# Reading the interface between a minibinder and a CHRD domain

Our target was a bacterial CHRD domain-containing protein: MVSAHEVRNFVAVLSGGEEVPAVDTHARGLAEFQLNQDGDELAFRLIVANIEDVVASHIHCGPEGVNGPVVAFLYPGPVVSPNGSLAQGTLTASDVIPRPDSPACPGGISTFDDLIAKMRSGGAYANVHTVINPGGEIRGQVR

We began with this 63-residue minibinder: KRKFELLSYEYFYNKIIKQWEIWFTYTLDGKKKYSEKSLPFYSEDDDGEKIFKKYIKYFKKNL

Folding the sequences together gives this model.
Amino acid sequence: MVSAHEVRNFVAVLSGGEEVPAVDTHARGLAEFQLNQDGDELAFRLIVANIEDVVASHIHCGPEGVNGPVVAFLYPGPVVSPNGSLAQGTLTASDVIPRPDSPACPGGISTFDDLIAKMRSGGAYANVHTVINPGGEIRGQVR
Amino acid sequence: KRKFELLSYEYFYNKIIKQWEIWFTYTLDGKKKYSEKSLPFYSEDDDGEKIFKKYIKYFKKNL
């Protein structure tokens, strides 16, 4: 068993059913994350299927079933209707969007380490926003 | 039929991330809840009250 503070690989499986409120869509997604050995770079890959007009994708602070604030971009635009790969890259401290303590983001996020802690604890989710569903079309808790 | 009551809300355009952000508190079947949403696609010049009201109408309808 790997303890939460040692986990370096994360997955979010995105679906409309995980949105709040749920979205009736055939769209699906998979976000994979890999923290480097030094703990300061988070590589990611985000793939999607059956989705049109993606506007943006983010990591949000929020427990399962709770809508919370954006804490990092995965895809900032432009609008695209991808066939598979939506985005890939590496997040560092400069990519973290600080957020105060709130019911959706207990303790807030100030640092890259805070973001990783949220990802390890089930306090973060991936989300993909579309023109038709600007609040989000598919969502998955980071595990 | 679920019972929704909006309690409080705020919205603003976040110039750093270039998105409208909203947050609101509400009750659903008597239980108090909290939500934050970031709404890409809209521009700073769009009417935040209209954006919020459109979203909350959608939110209520799809509960």

The site was mostly loops, with the target's strands contributing Val55, Ala56, His58, Phe73 and His129. The binder's third strand paired with the target's backbone at Asn67, its second strand reached target His58 and Arg99, and its helix rested against target Pro21. All structures and outcomes here were computed, not measured, and real binding may differ.

## K3D and K60E

Relative to the starting design, K3D with K60E was predicted to strongly favor complex formation. Neither position, one in a loop and one in the helix, held a steady target contact before or after, although binder Tyr34 gained packing against target Ser102. Trading lysines for acids may have improved the overall charge match, but the contacts hardly explained so large a gain. This design became the current lead.

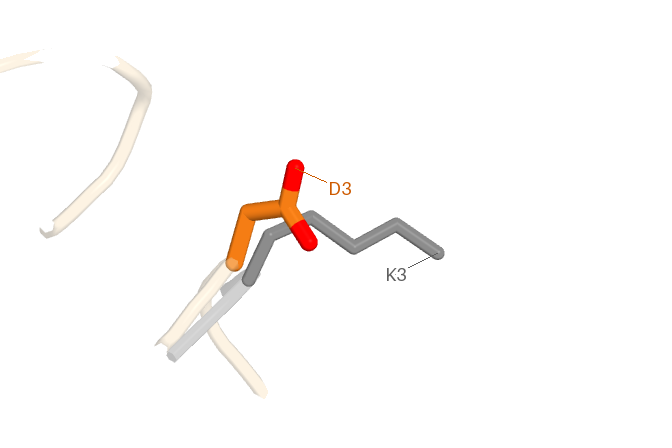
K3D, with no target residue near enough to draw; close-ups show old side chains in gray, new ones in orange and target residues in blue. The close-ups each come from a single predicted structure, whose polar contacts are dashed; the text counts only contacts that most of the models share.

## L39F and Y42P

Weaker binding was computed for L39F with Y42P, and both were dropped. On the third strand, Phe39 kept leucine's contact with target Pro134 and added Gly135. But loop residue 42 lost its packing against that proline, and binder Glu36 lost its hydrogen bond to target Ser102. Aromatic rings stack well on proline, so removing tyrosine was a plausible cause, though never tested alone.

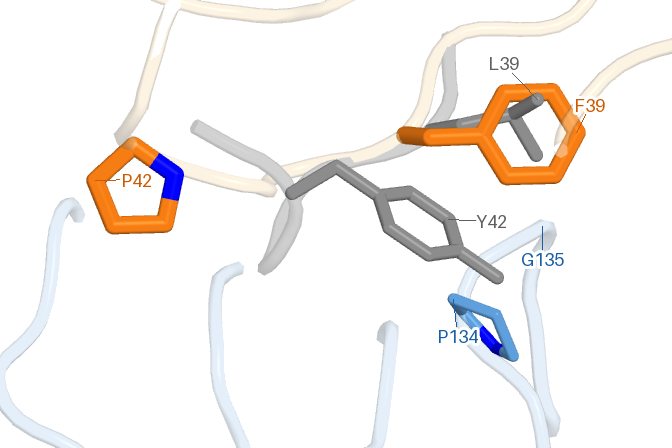
L39F and Y42P beside target Pro134 and Gly135.

## S38I

When S38I was introduced into the current lead, predicted binding declined sharply. This third-strand serine had only grazed target His60, Val70, His129, Pro134 and Gly135, whereas isoleucine pressed against His60 and Val70. The space probably could not accommodate a branched side chain comfortably, and serine stayed.

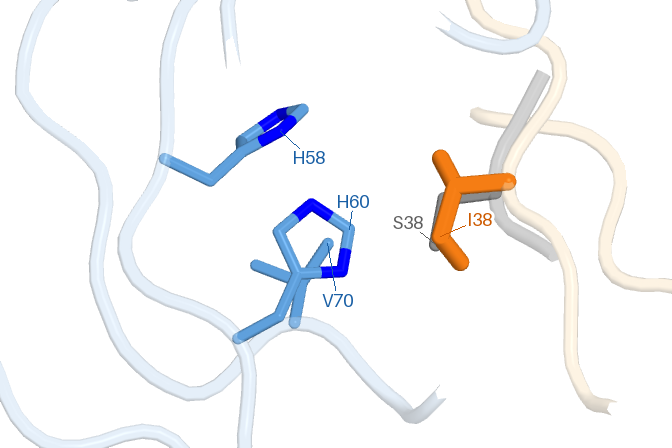
S38I with target His58, His60 and Val70.

## L39M

Against the current lead, L39M was modelled as about equivalent and was not kept. Methionine preserved the packing against target Pro134 and also reached Gly135, an extra contact apparently worth little.

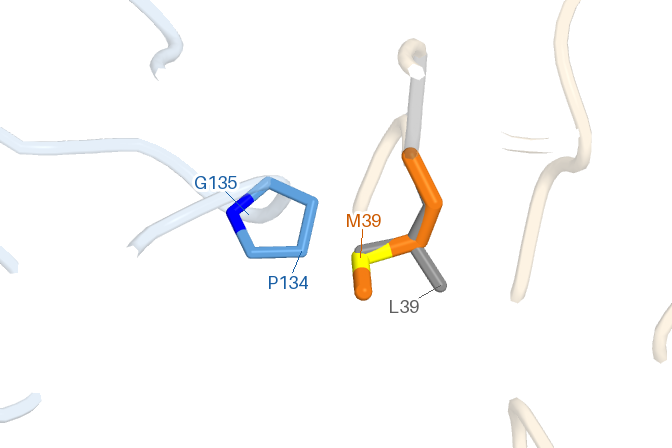
L39M near target Pro134 and Gly135.

## N62P

As for N62P, predicted binding suffered greatly. The helix's Asn62 had leaned on target Pro21, and the variant could not be placed reliably on the target. Proline lacks the backbone hydrogen that helices depend on, so it may have distorted this end of the binder.

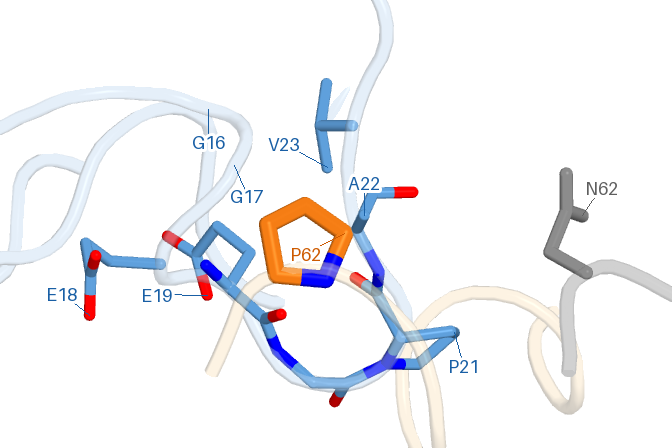
N62P laid onto the earlier design's pose, beside target Gly16 through Val23.

## I17F and F59Y

Relative to the current lead, I17F with F59Y was predicted to strongly disfavor complex formation. Loop residue Ile17 had nestled against target Phe73 and Ile97, and helix residue Phe59 against target Pro21. No dependable arrangement emerged for the variant. Either larger side chain could have crowded a nonpolar contact.

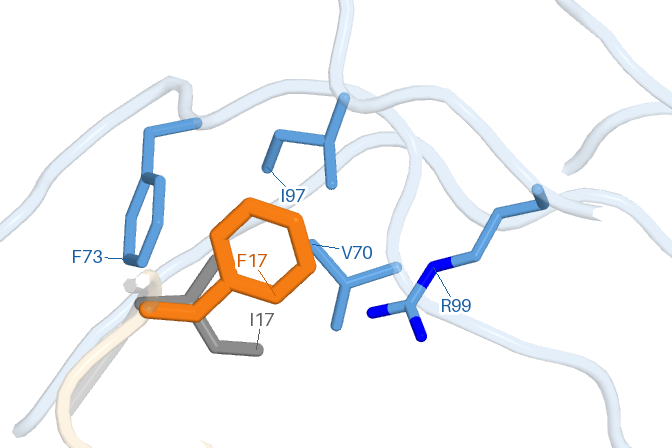
I17F laid onto the earlier design's pose, with target Val70, Phe73, Ile97 and Arg99.

## Y58K

Weaker binding was computed for Y58K. The helix's Tyr58 had covered target Pro21, while lysine instead hydrogen-bonded to target Asn133 and the backbone of Ile132. Such bonds compete with water, and they apparently did not repay the lost aromatic packing.

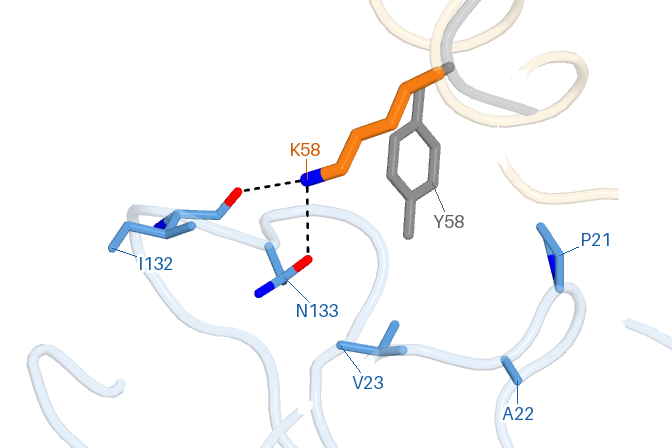
Y58K with target Pro21, Ile132 and Asn133.

## Q19A

When Q19A was introduced, predicted binding fell steeply. On the second strand, Gln19 had hydrogen-bonded to target His58 and lain against Phe73. Alanine held neither contact, and binder Tyr34 and Glu36 both let go of target Ser102. That suggested position 19 helped seat the neighboring strand too.

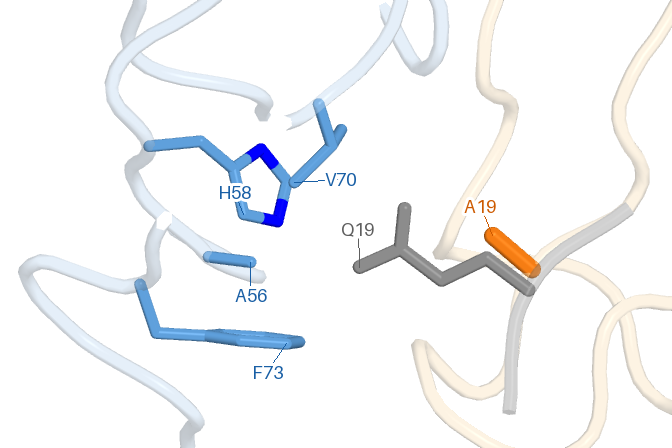
Q19A facing target Ala56, His58, Val70 and Phe73.

## Q19E

Against the current lead, Q19E was modelled as the stronger binder, and it took over. Glutamate retained the hydrogen bond to target His58 and the contact with Phe73, while adding packing against His58. With glutamine's reach and a negative charge, it may have been a better partner for the histidine.

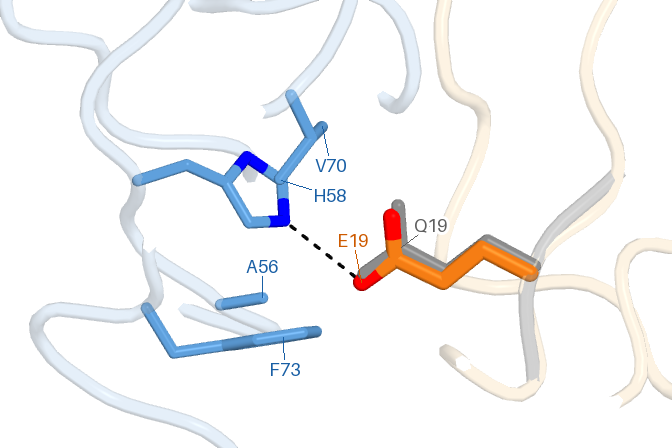
Q19E facing target Ala56, His58, Val70 and Phe73.

## L39M alongside Glu19

As for L39M in this new background, predicted binding was essentially unaffected. Methionine again added target Gly135 to the Pro134 contact, and again leucine stayed.

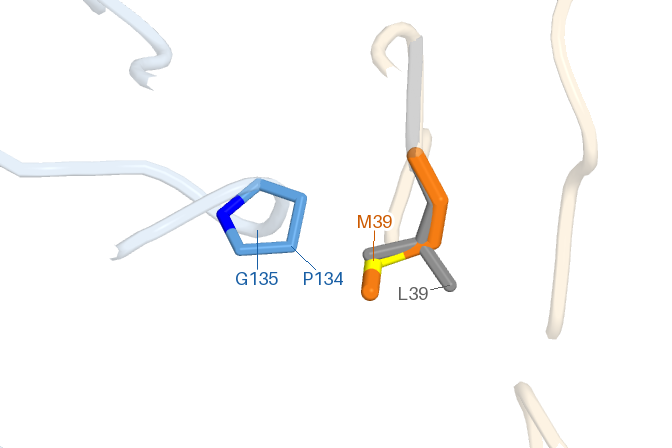
L39M with target Pro134 and Gly135.

## E19L

Relative to the current lead, E19L was expected to heavily disfavor complex formation. Leucine lost the hydrogen bond and merely brushed target His58, Val70 and Phe73, while binder Ile17 lost contact with target Val70. Together with the alanine result, this suggested that position 19 needed a polar tip able to reach the histidine.

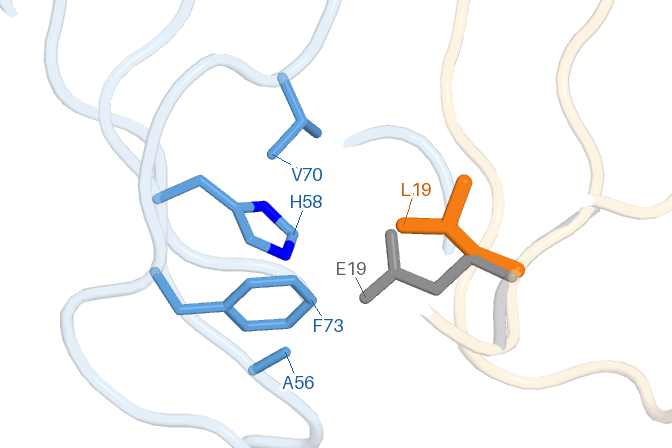
E19L among target Ala56, His58, Val70 and Phe73.

## Y34R and E36D

Much weaker binding was computed for Y34R with E36D. On the third strand, Tyr34 had rested on target Pro103 and Ala104, while Glu36 had paired backbones with target Asn67 and lain along Gly68 and Pro69. The variant's placement was too uncertain to read new contacts. Losing the ring, shortening the acid, or both may have unseated this strand.

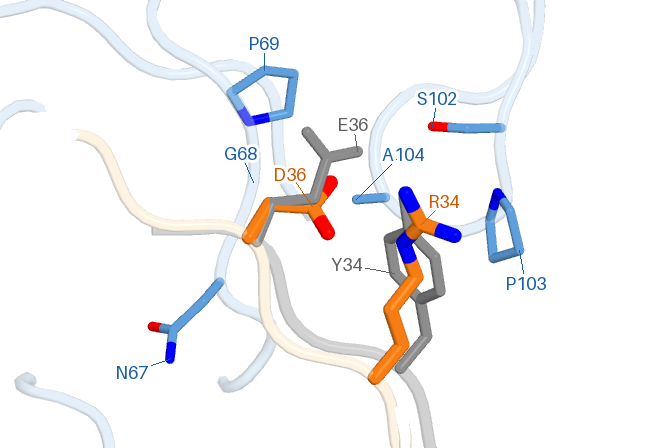
Y34R and E36D with target Asn67 through Pro69 and Ser102 through Ala104.

## P40H and F59V

When P40H and F59V were introduced, predicted binding declined sharply. In the loop, His40 kept proline's contacts with target Val55, Ala56 and His129, and added hydrogen bonds to the backbones of Val55 and Pro134. Binder Val59 still touched target Pro21, now joined by binder Leu63, but binder Glu19 lost contact with target Phe73. These contacts did not readily explain the loss, and neither mutation could be singled out.

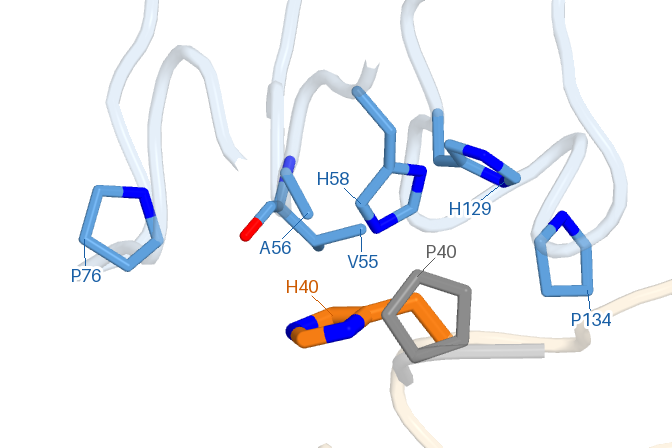
P40H with target Val55, Ala56, His129 and Pro134.

## K61E

Against the current lead, K61E was modelled as roughly equivalent and was left behind. Neither side chain at this helix position steadily touched the target, so added negative charge did not appear to help everywhere.

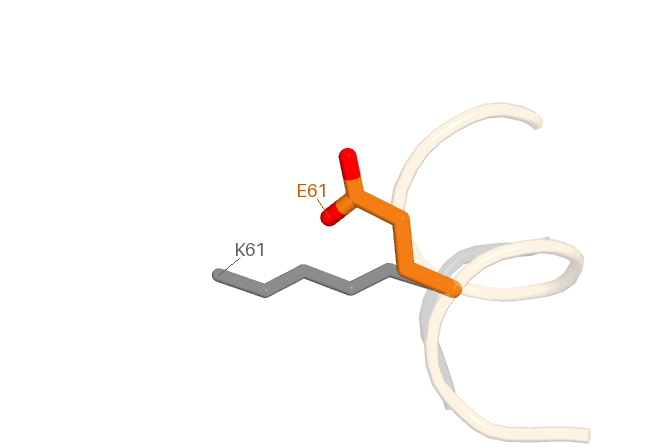
K61E, with no target residue close enough to draw.

## F41L

As for F41L, predicted binding was about unchanged, and the mutation was set aside. Leucine kept this loop position's contact with target Val131 and added Pro134, suggesting that the aromatic ring was dispensable.

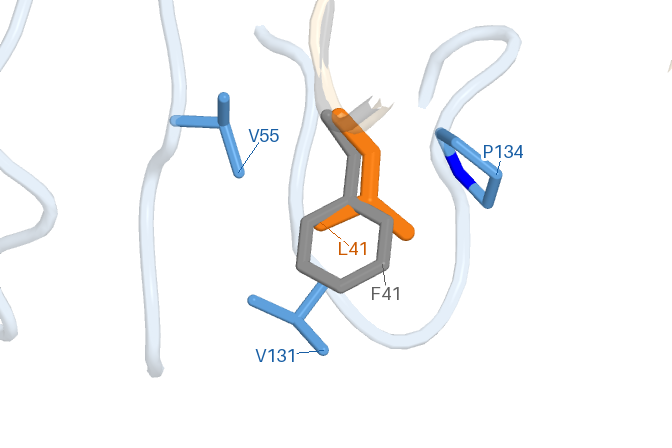
F41L near target Val55, Val131 and Pro134.

## F41G and D46E

Relative to the current lead, F41G with D46E was predicted to leave complex formation about the same, and the pair was not adopted. Glycine gave up the packing against target Val131 and only skimmed Val55, while loop position 46 had no steady contact either way. Phe41 seemed to contribute little overall.

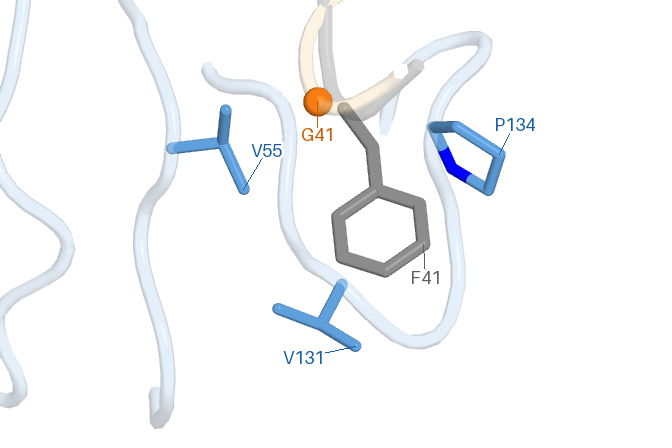
F41G near target Val55, Val131 and Pro134.

## K37A and F41G

Tighter binding was computed for K37A with F41G, and both were kept. On the third strand, Lys37 had formed a salt bridge with the target's Glu19, touched target Asn67 and Gly135, and hydrogen-bonded to the Gly135 backbone. Alanine retained none of this, and binder Gly41 again traded packing against target Val131 for a glancing touch on Val55.

The previous design pointed toward K37A as the source of the gain, although it was never tried alone. The contacts did not explain the improvement. Perhaps confining a lysine and stripping away its water cost more than its bonds returned.

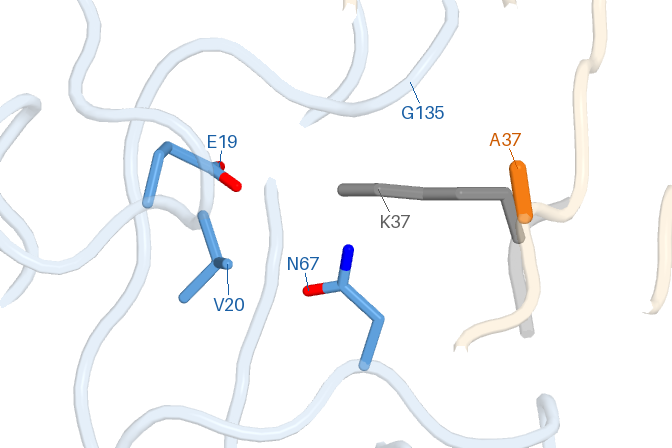
K37A with target Glu19, Val20, Asn67 and Gly135.

## K3D, Q19E, K37A, F41G and K60E together

That last design was the best overall, with a confidently modelled interface and far better predicted binding than the start: KRDFELLSYEYFYNKIIKEWEIWFTYTLDGKKKYSEASLPGYSEDDDGEKIFKKYIKYFEKNL

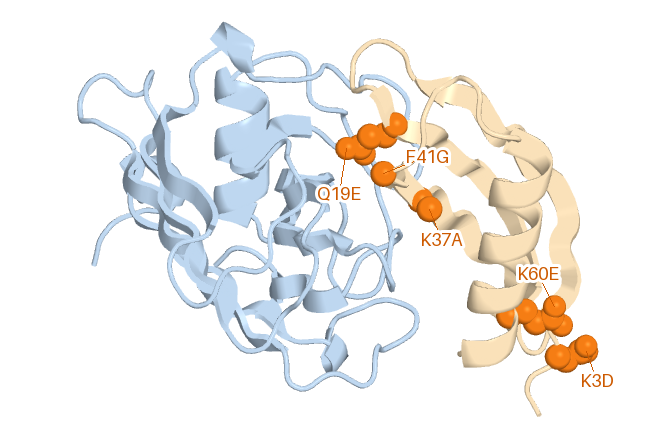
The final complex, with the target pale blue, the binder pale orange and side chains that differ from the start as orange spheres.

So what did this target want? The predictions favored a hydrogen-bonding side chain at binder position 19 facing target His58, with glutamate ahead of glutamine. Nearby, the favored design kept nonpolar Ile17 against target Val70, Phe73 and Ile97, and acidic Glu21 paired with target Arg99.

Along the third strand, it kept aromatic Tyr34 on target Pro103 and Ala104, with Ser35 and Glu36 bonded to target Asn67, followed by small residues at 37 and 38. Binder Pro40 sat against target Val55, Ala56 and His129, while binder position 41 needed no side chain. Target Pro134 was covered by binder Tyr42 and either leucine or methionine at 39, and target Pro21 by binder Tyr58, Phe59 and Asn62. Away from the interface, acids at binder positions 3 and 60 were favored as a pair.

The predictions argued against nonpolar replacements at binder position 19, bulk at 38, lysine at 58 and proline at 62. They also disfavored the paired mutations at 17 and 59, 34 and 36, 39 and 42, and 40 and 59. Across these designs, they seemed to reward side chains that suited the available space more than side chains that simply added contacts.